The target is the protein with UniProt accession B0R6T4, or a domain of it: MARFGVDEAGKGPVLGSMFAAAVAGDPAAVPDGVADSKRLSADRRAELDDRVRASMRVGVAEVPVDRIDDPETDMNTLTVAAQADALGRVVADGMAGYVDAGDVNEQRFGRRVANRVAADVAVTAEHGADDEYDLVAAASIVAKVARDAHVDALAAAFDADIGSGYPSDSTTREFLAAYVREHGELPECARASWQTSRDALGAAEQSALDEF

The starting antibody Fv, numbered sequentially along each chain: VH: EVQLVESGGGLVKPGGSLRLSCAASGFRFSDAWMSWVRQAPGKGLEWVGRIKSKSDVETTDYAAPVQGRFTISRDDSKNTLYLQMNSLKTEDTAVYYCTTEWRQDSGYYFDRWGQGTLVTVSS VL: DVQMTQSPSSLSASVGDRVTITCRASQGISSALAWYQQRPGKAPNLLIYDASSLESGVPSRFSGSGSGTDFTLTISTLQPEDFATYYCQQANSFPLTFGQGTKVEIK

A model of the two together, with the target as the first chain:
Amino acid sequence: MARFGVDEAGKGPVLGSMFAAAVAGDPAAVPDGVADSKRLSADRRAELDDRVRASMRVGVAEVPVDRIDDPETDMNTLTVAAQADALGRVVADGMAGYVDAGDVNEQRFGRRVANRVAADVAVTAEHGADDEYDLVAAASIVAKVARDAHVDALAAAFDADIGSGYPSDSTTREFLAAYVREHGELPECARASWQTSRDALGAAEQSALDEF
Amino acid sequence: EVQLVESGGGLVKPGGSLRLSCAASGFRFSDAWMSWVRQAPGKGLEWVGRIKSKSDVETTDYAAPVQGRFTISRDDSKNTLYLQMNSLKTEDTAVYYCTTEWRQDSGYYFDRWGQGTLVTVSS
Amino acid sequence: DVQMTQSPSSLSASVGDRVTITCRASQGISSALAWYQQRPGKAPNLLIYDASSLESGVPSRFSGSGSGTDFTLTISTLQPEDFATYYCQQANSFPLTFGQGTKVEIK
């Protein structure tokens, strides 16, 4: 019986988009090794992603920086929307499955995802669902691979090492600082509403003032 | 299972300081918006302040009576919310609840509550 | 700040009674209203959000209605576990504010 799993990647970075992925199909068809997703190298994740896409239905949704920076929303609401968009690409009426809960209240998160999907589906949301259900673990891999590819494309576009895009990554912070120093503004891939972005702008302004 | 456990309450003299902690488990703490709500003995509920998730910039907001005296912070690596209370007054005497806050449309609500920790400010 | 006024301050009722509690906001808050239940010595529980939406696990005997400034919580058939204090909360604007509470006592 066909089921589904849903997860997201890229909620916390200062650079680039967030992604949600949905994987649908027979749970028995999920490739071996998806349960270890948190310990996998980027190359191994890409290999598993290829295998998941070969044996399962896959939907991906992207939430770009300009939506993330919209003051009329929040990341938990965007996570609901992204998961529902990804899920809607792969489900039909009567399907049931699990989603990784992106909010404190699992039941509320699940209802919000289900309410945004046109098909009549049964959604069960759980914290840590990617640790419990192979379809959710597969969705986690697909979302992470989509995020990794997005970061690689950004690095190529800027002809620069941008790191992981996370605020804790010193390469990411150095990229932001250098770009703002050279251009006087944030790169388009930066989430302007993030503190890391505001700090980079503030530091450049202070350096300009100190030169007087 | 979602759990919020407050600690650090006690007796303190006016003008003193106290730091409350709220240990969270059973959910991804880094996704959560968190609030403090207090209740003076025999009285109703009063919102104290809040801190958004790290991905929503950790924005803090405070009620007027505590602005400038209380500071809310979080340590996502320890799944812990903090309330630093300085320049305490007798009117700060209350049970302090740690809560999760969530937003739907333009509304803000408190769905999970700890059992509270009592702060008594008395000479 | 939006002031929330509950009525009555307390009431006595028997198991099986229908109980109605009202809440008035000092200015329009659309449907951004929550109801909480607090049993003696316990933390509050969320019952209703967005004026009329039941939180997960809340029995269907609880219902909420209203919009704008006037809101009502109804318990259709009071049960022994429903003897508690009930608070409304406006959810529309900061600072978030609560009503003074309504104590429902056993007759």

All structures and binding effects described here, however plausible, are computed rather than measured.

Trial 1 makes heavy-chain Ser55Gln in CDR-H2, where the serine rests against target Trp194. The replacement is predicted to weaken binding and is dropped. Glutamine also reaches target Met75, but its polar amide may be a poor partner for these two hydrophobic side chains.

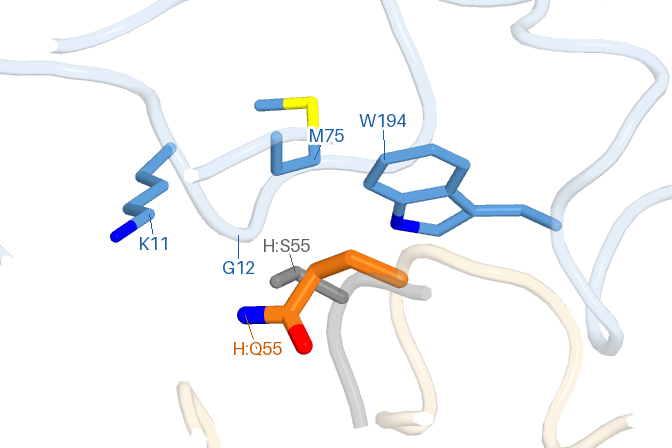
Heavy-chain Ser55Gln, with the old side chain in gray, the new in orange, and target Lys11, Gly12, Met75 and Trp194 in blue. Only one of the repeated predictions is pictured each time, with dashes for its possible hydrogen bonds; the description keeps to bonds found in a majority of the models.

Trial 2 tests the neighboring heavy-chain Asp56Ala. The aspartate lies against target Met75 and the like-charged Asp74, and hydrogen-bonds to the Met75 backbone. The calculation strongly disfavors the change. No reliable binding geometry emerges, possibly because alanine cannot supply a hydrogen bond that positions the loop.

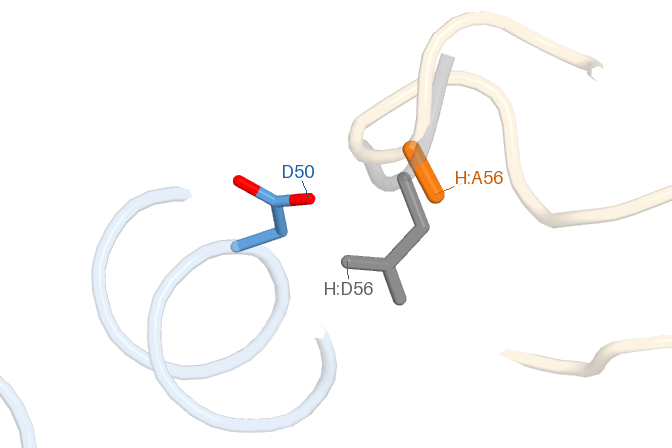
Heavy-chain Asp56Ala, with the old binder overlaid on the new pose and target Asp50 shown.

Trial 3, heavy-chain Ser55Tyr, returns to the serine beside target Trp194. It is predicted to strengthen binding greatly, and this variant becomes the parent sequence. Tyrosine contacts target Lys11, Gly12, Met75 and Trp194. Its broad, rigid ring probably covers this patch better than either small serine or flexible glutamine.

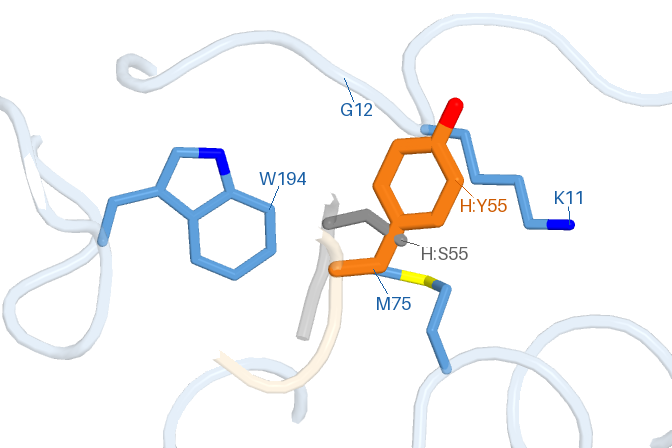
Heavy-chain Ser55Tyr with target Lys11, Gly12, Met75 and Trp194.

In trial 4, heavy-chain Asp56Arg reverses the charge of the residue that sits beside target Asp74 and bonds to the Met75 backbone. Predicted binding weakens sharply, and the parent sequence stays. The antibody cannot be placed with confidence. Any attraction to target Asp74 apparently fails to make up for losing a short hydrogen-bond acceptor.

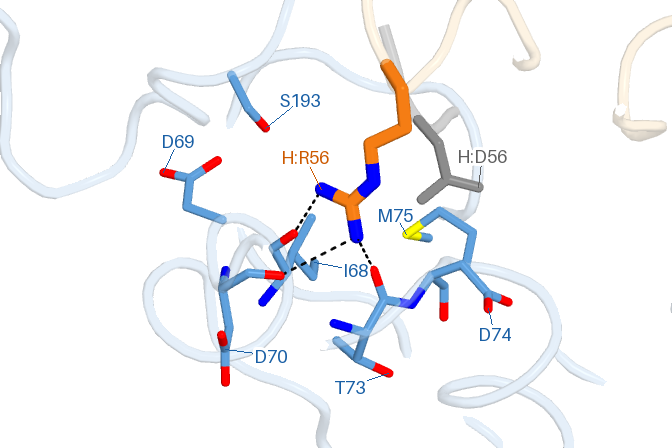
Heavy-chain Asp56Arg with target residues including Thr73, Asp74, Met75 and Ser193.

Trial 5 combines heavy-chain Asp31Tyr + light-chain Glu55Leu. The CDR-H1 aspartate forms a salt bridge with target Lys11 and bonds through its backbone to target Asn76, while the CDR-L2 glutamate hydrogen-bonds to target Asn105. The pair is heavily disfavored by the calculation and yields no dependable pose. Losing either carboxylate could be responsible, and their effects cannot be separated.

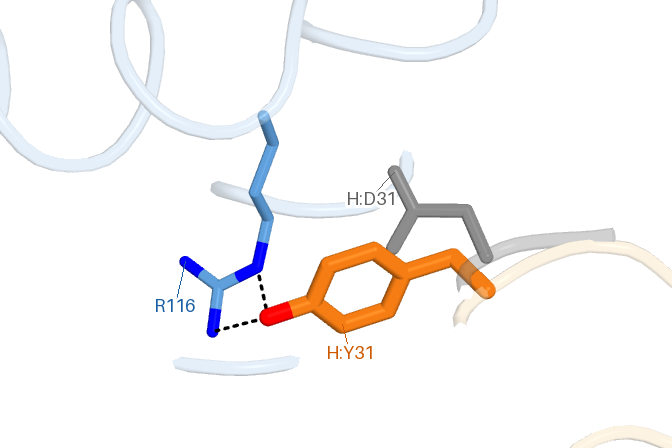
Heavy-chain Asp31Tyr, with the old binder overlaid on the new pose and target Arg116 shown.

Trial 6 makes heavy-chain Arg112Leu in CDR-H3, where the arginine only grazes target Val104 and Asn105. Binding is predicted to weaken. Leucine finds no lasting contact, heavy-chain Thr100 loses touch with target Val104, and light-chain Glu55 loses its bond to target Asn105. The replacement seems to disturb nearby interactions while adding none.

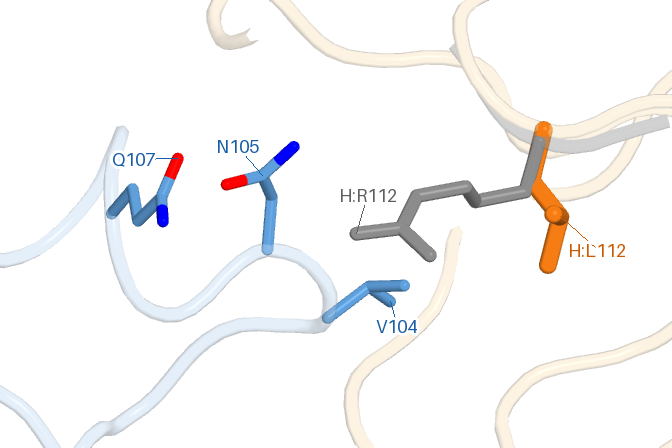
Heavy-chain Arg112Leu with target Val104, Asn105 and Gln107.

Trial 7 joins heavy-chain Gln104Glu + Arg112Tyr, both in CDR-H3. The glutamine just reaches target Arg112, and the heavy-chain arginine brushes target Val104 and Asn105. The calculation strongly favors the pair, and both enter the parent sequence. Glutamate forms salt bridges with target Arg111 and Arg112. Tyrosine lies against target Val104 and Asn105 and hydrogen-bonds to the latter, which loses its bond to light-chain Glu55. Charge pairing and fuller packing may both help, but neither replacement is tested alone.

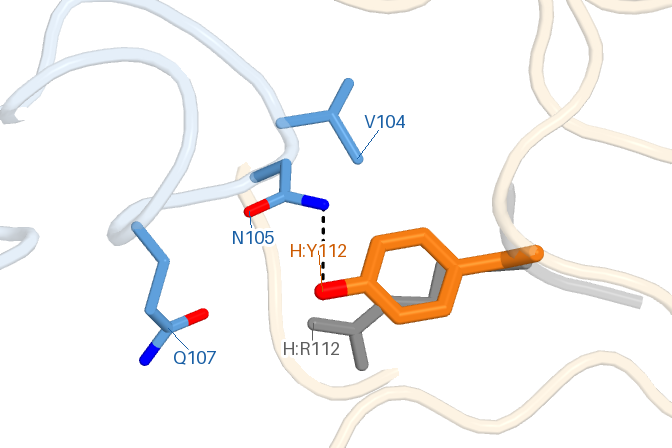
Heavy-chain Arg112Tyr with target Val104, Asn105 and Gln107.

Trial 8, heavy-chain Arg103Gln, changes a CDR-H3 residue that leans on target Glu72 and bonds to its backbone. Predicted binding is about the same, so arginine stays. Glutamine bonds to target Asp74 instead. Elsewhere, CDR-H1 gains polar contacts with target Glu8 and His127, while heavy-chain Tyr112 loses its hydrogen bond. These exchanges may roughly cancel.

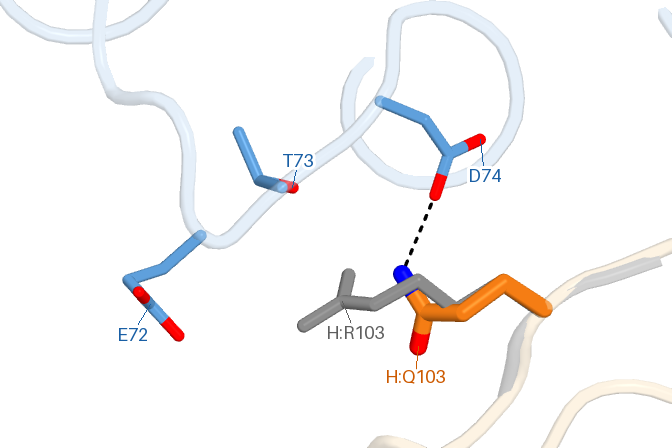
Heavy-chain Arg103Gln with target Glu72, Thr73 and Asp74.

Trial 9 makes heavy-chain Val57Asn in CDR-H2, where valine touches target Ser193. The calculation shows no clear preference, and the parent sequence is unchanged. Asparagine hydrogen-bonds to the backbone of that serine, apparently an even trade for the lost packing.

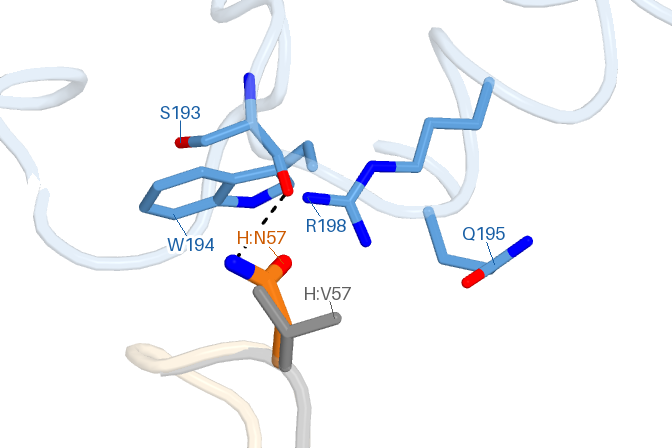
Heavy-chain Val57Asn with target Ser193, Trp194, Gln195 and Arg198.

In trial 10, heavy-chain Tyr112His replaces the ring that covers target Val104 and Asn105 and bonds to the latter. Predicted binding holds about level, and tyrosine is retained. Histidine still rests on target Asn105. Given the leucine result, a flat ring may matter more here than the particular hydrogen bond.

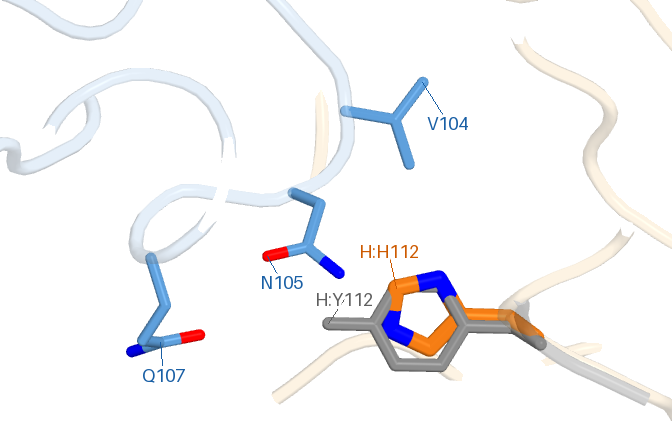
Heavy-chain Tyr112His with target Val104, Asn105 and Gln107.

Trial 11, heavy-chain Val57Gly, removes the side chain touching target Ser193. It is predicted to strengthen binding and is carried forward. The glycine backbone hydrogen-bonds to target Arg198, perhaps because shedding the branched side chain gives the loop room and freedom to approach.

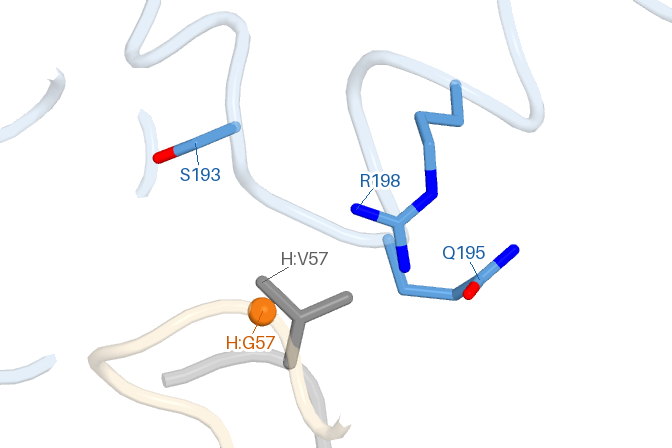
Heavy-chain Val57Gly with target Ser193, Gln195 and Arg198.

Trial 12 makes heavy-chain Asp56Trp, where the aspartate still contacts target Asp74 and Met75 and bonds to the Met75 backbone. The replacement is strongly disfavored by the calculation. With no trustworthy pose, the cause is uncertain, but the bulky indole cannot accept a hydrogen bond as aspartate does.

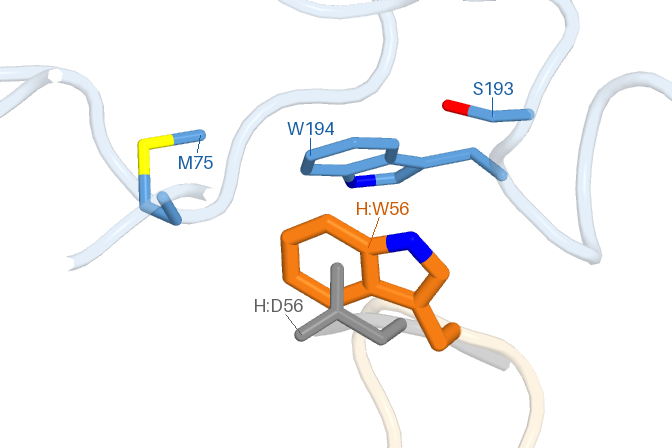
Heavy-chain Asp56Trp, with the old binder overlaid on the new pose and target Met75, Ser193 and Trp194 shown.

Trial 13 combines heavy-chain Asp56Asn + Gly57Asn, whose old residues bond to the target Met75 backbone and target Arg198, respectively. Together they are predicted to weaken binding greatly. Heavy-chain Asn56 keeps no stable contact, while heavy-chain Asn57 bonds to the backbones of target Ser193 and Gln195 and contacts Trp194. Earlier single replacements suggest that losing aspartate and losing glycine could each contribute, in shares this trial cannot resolve.

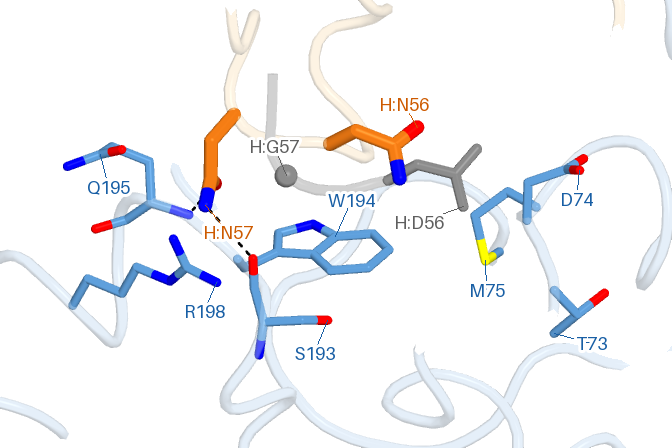
Heavy-chain Asp56Asn + Gly57Asn with target residues including Asp74, Met75, Ser193, Trp194, Gln195 and Arg198.

Trial 14 tests heavy-chain Asp111Tyr in CDR-H3, where aspartate forms a salt bridge with target Arg108 and a hydrogen bond with target Asn105. The calculation disfavors it by a wide margin. Tyrosine hardly reaches target Arg108, and the antibody shifts. Heavy-chain Asp31 trades its bonds to target Lys11 and Asn76 for other contacts, and heavy-chain Tyr55 leaves target Trp194. The aspartate therefore probably helps orient the whole interface.

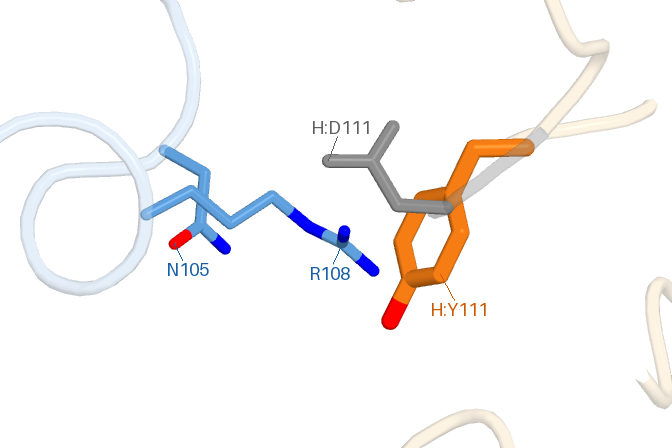
Heavy-chain Asp111Tyr with target Asn105 and Arg108.

The best design of the series carries heavy-chain Ser55Tyr + Val57Gly + Gln104Glu + Arg112Tyr. Its interface is modelled confidently, and it is predicted to bind far more strongly than the start.

Its sequence is: VH: EVQLVESGGGLVKPGGSLRLSCAASGFRFSDAWMSWVRQAPGKGLEWVGRIKSKYDGETTDYAAPVQGRFTISRDDSKNTLYLQMNSLKTEDTAVYYCTTEWREDSGYYFDYWGQGTLVTVSS VL: DVQMTQSPSSLSASVGDRVTITCRASQGISSALAWYQQRPGKAPNLLIYDASSLESGVPSRFSGSGSGTDFTLTISTLQPEDFATYYCQQANSFPLTFGQGTKVEIK

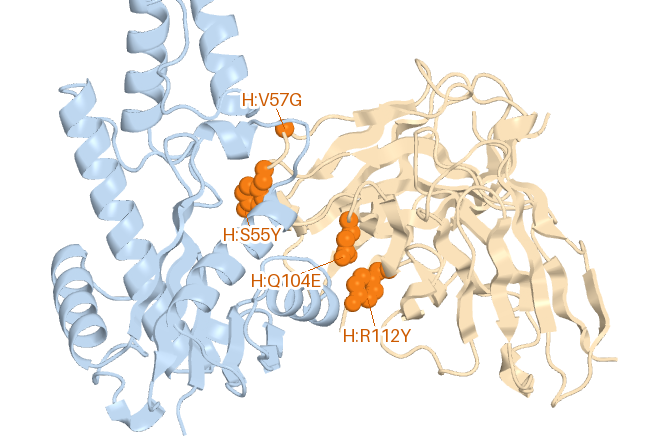
The final complex, with the target in pale blue, the binder in pale orange and the side chains that differ from the start as orange spheres.

Against this target, the predictions favor acidic side chains facing its basic residues. The clearest case is heavy-chain Asp111 at target Arg108. Heavy-chain Glu104 at target Arg111 and Arg112, and heavy-chain Asp31 at target Lys11, fit the pattern but are tested only in paired replacements.

The predictions also favor tyrosine at heavy-chain 55 against target Met75 and Trp194, a ring such as tyrosine or histidine at heavy-chain 112 beside target Asn105, and glycine at heavy-chain 57 near target Arg198. Heavy-chain 103 accepts arginine or glutamine. Heavy-chain 56 is best left as aspartate, bonded to the target Met75 backbone: despite the like charge nearby, every variant that replaces it is strongly disfavored. The other heavy-chain choices the predictions argue against are glutamine at 55, tyrosine at 111 and leucine at 112.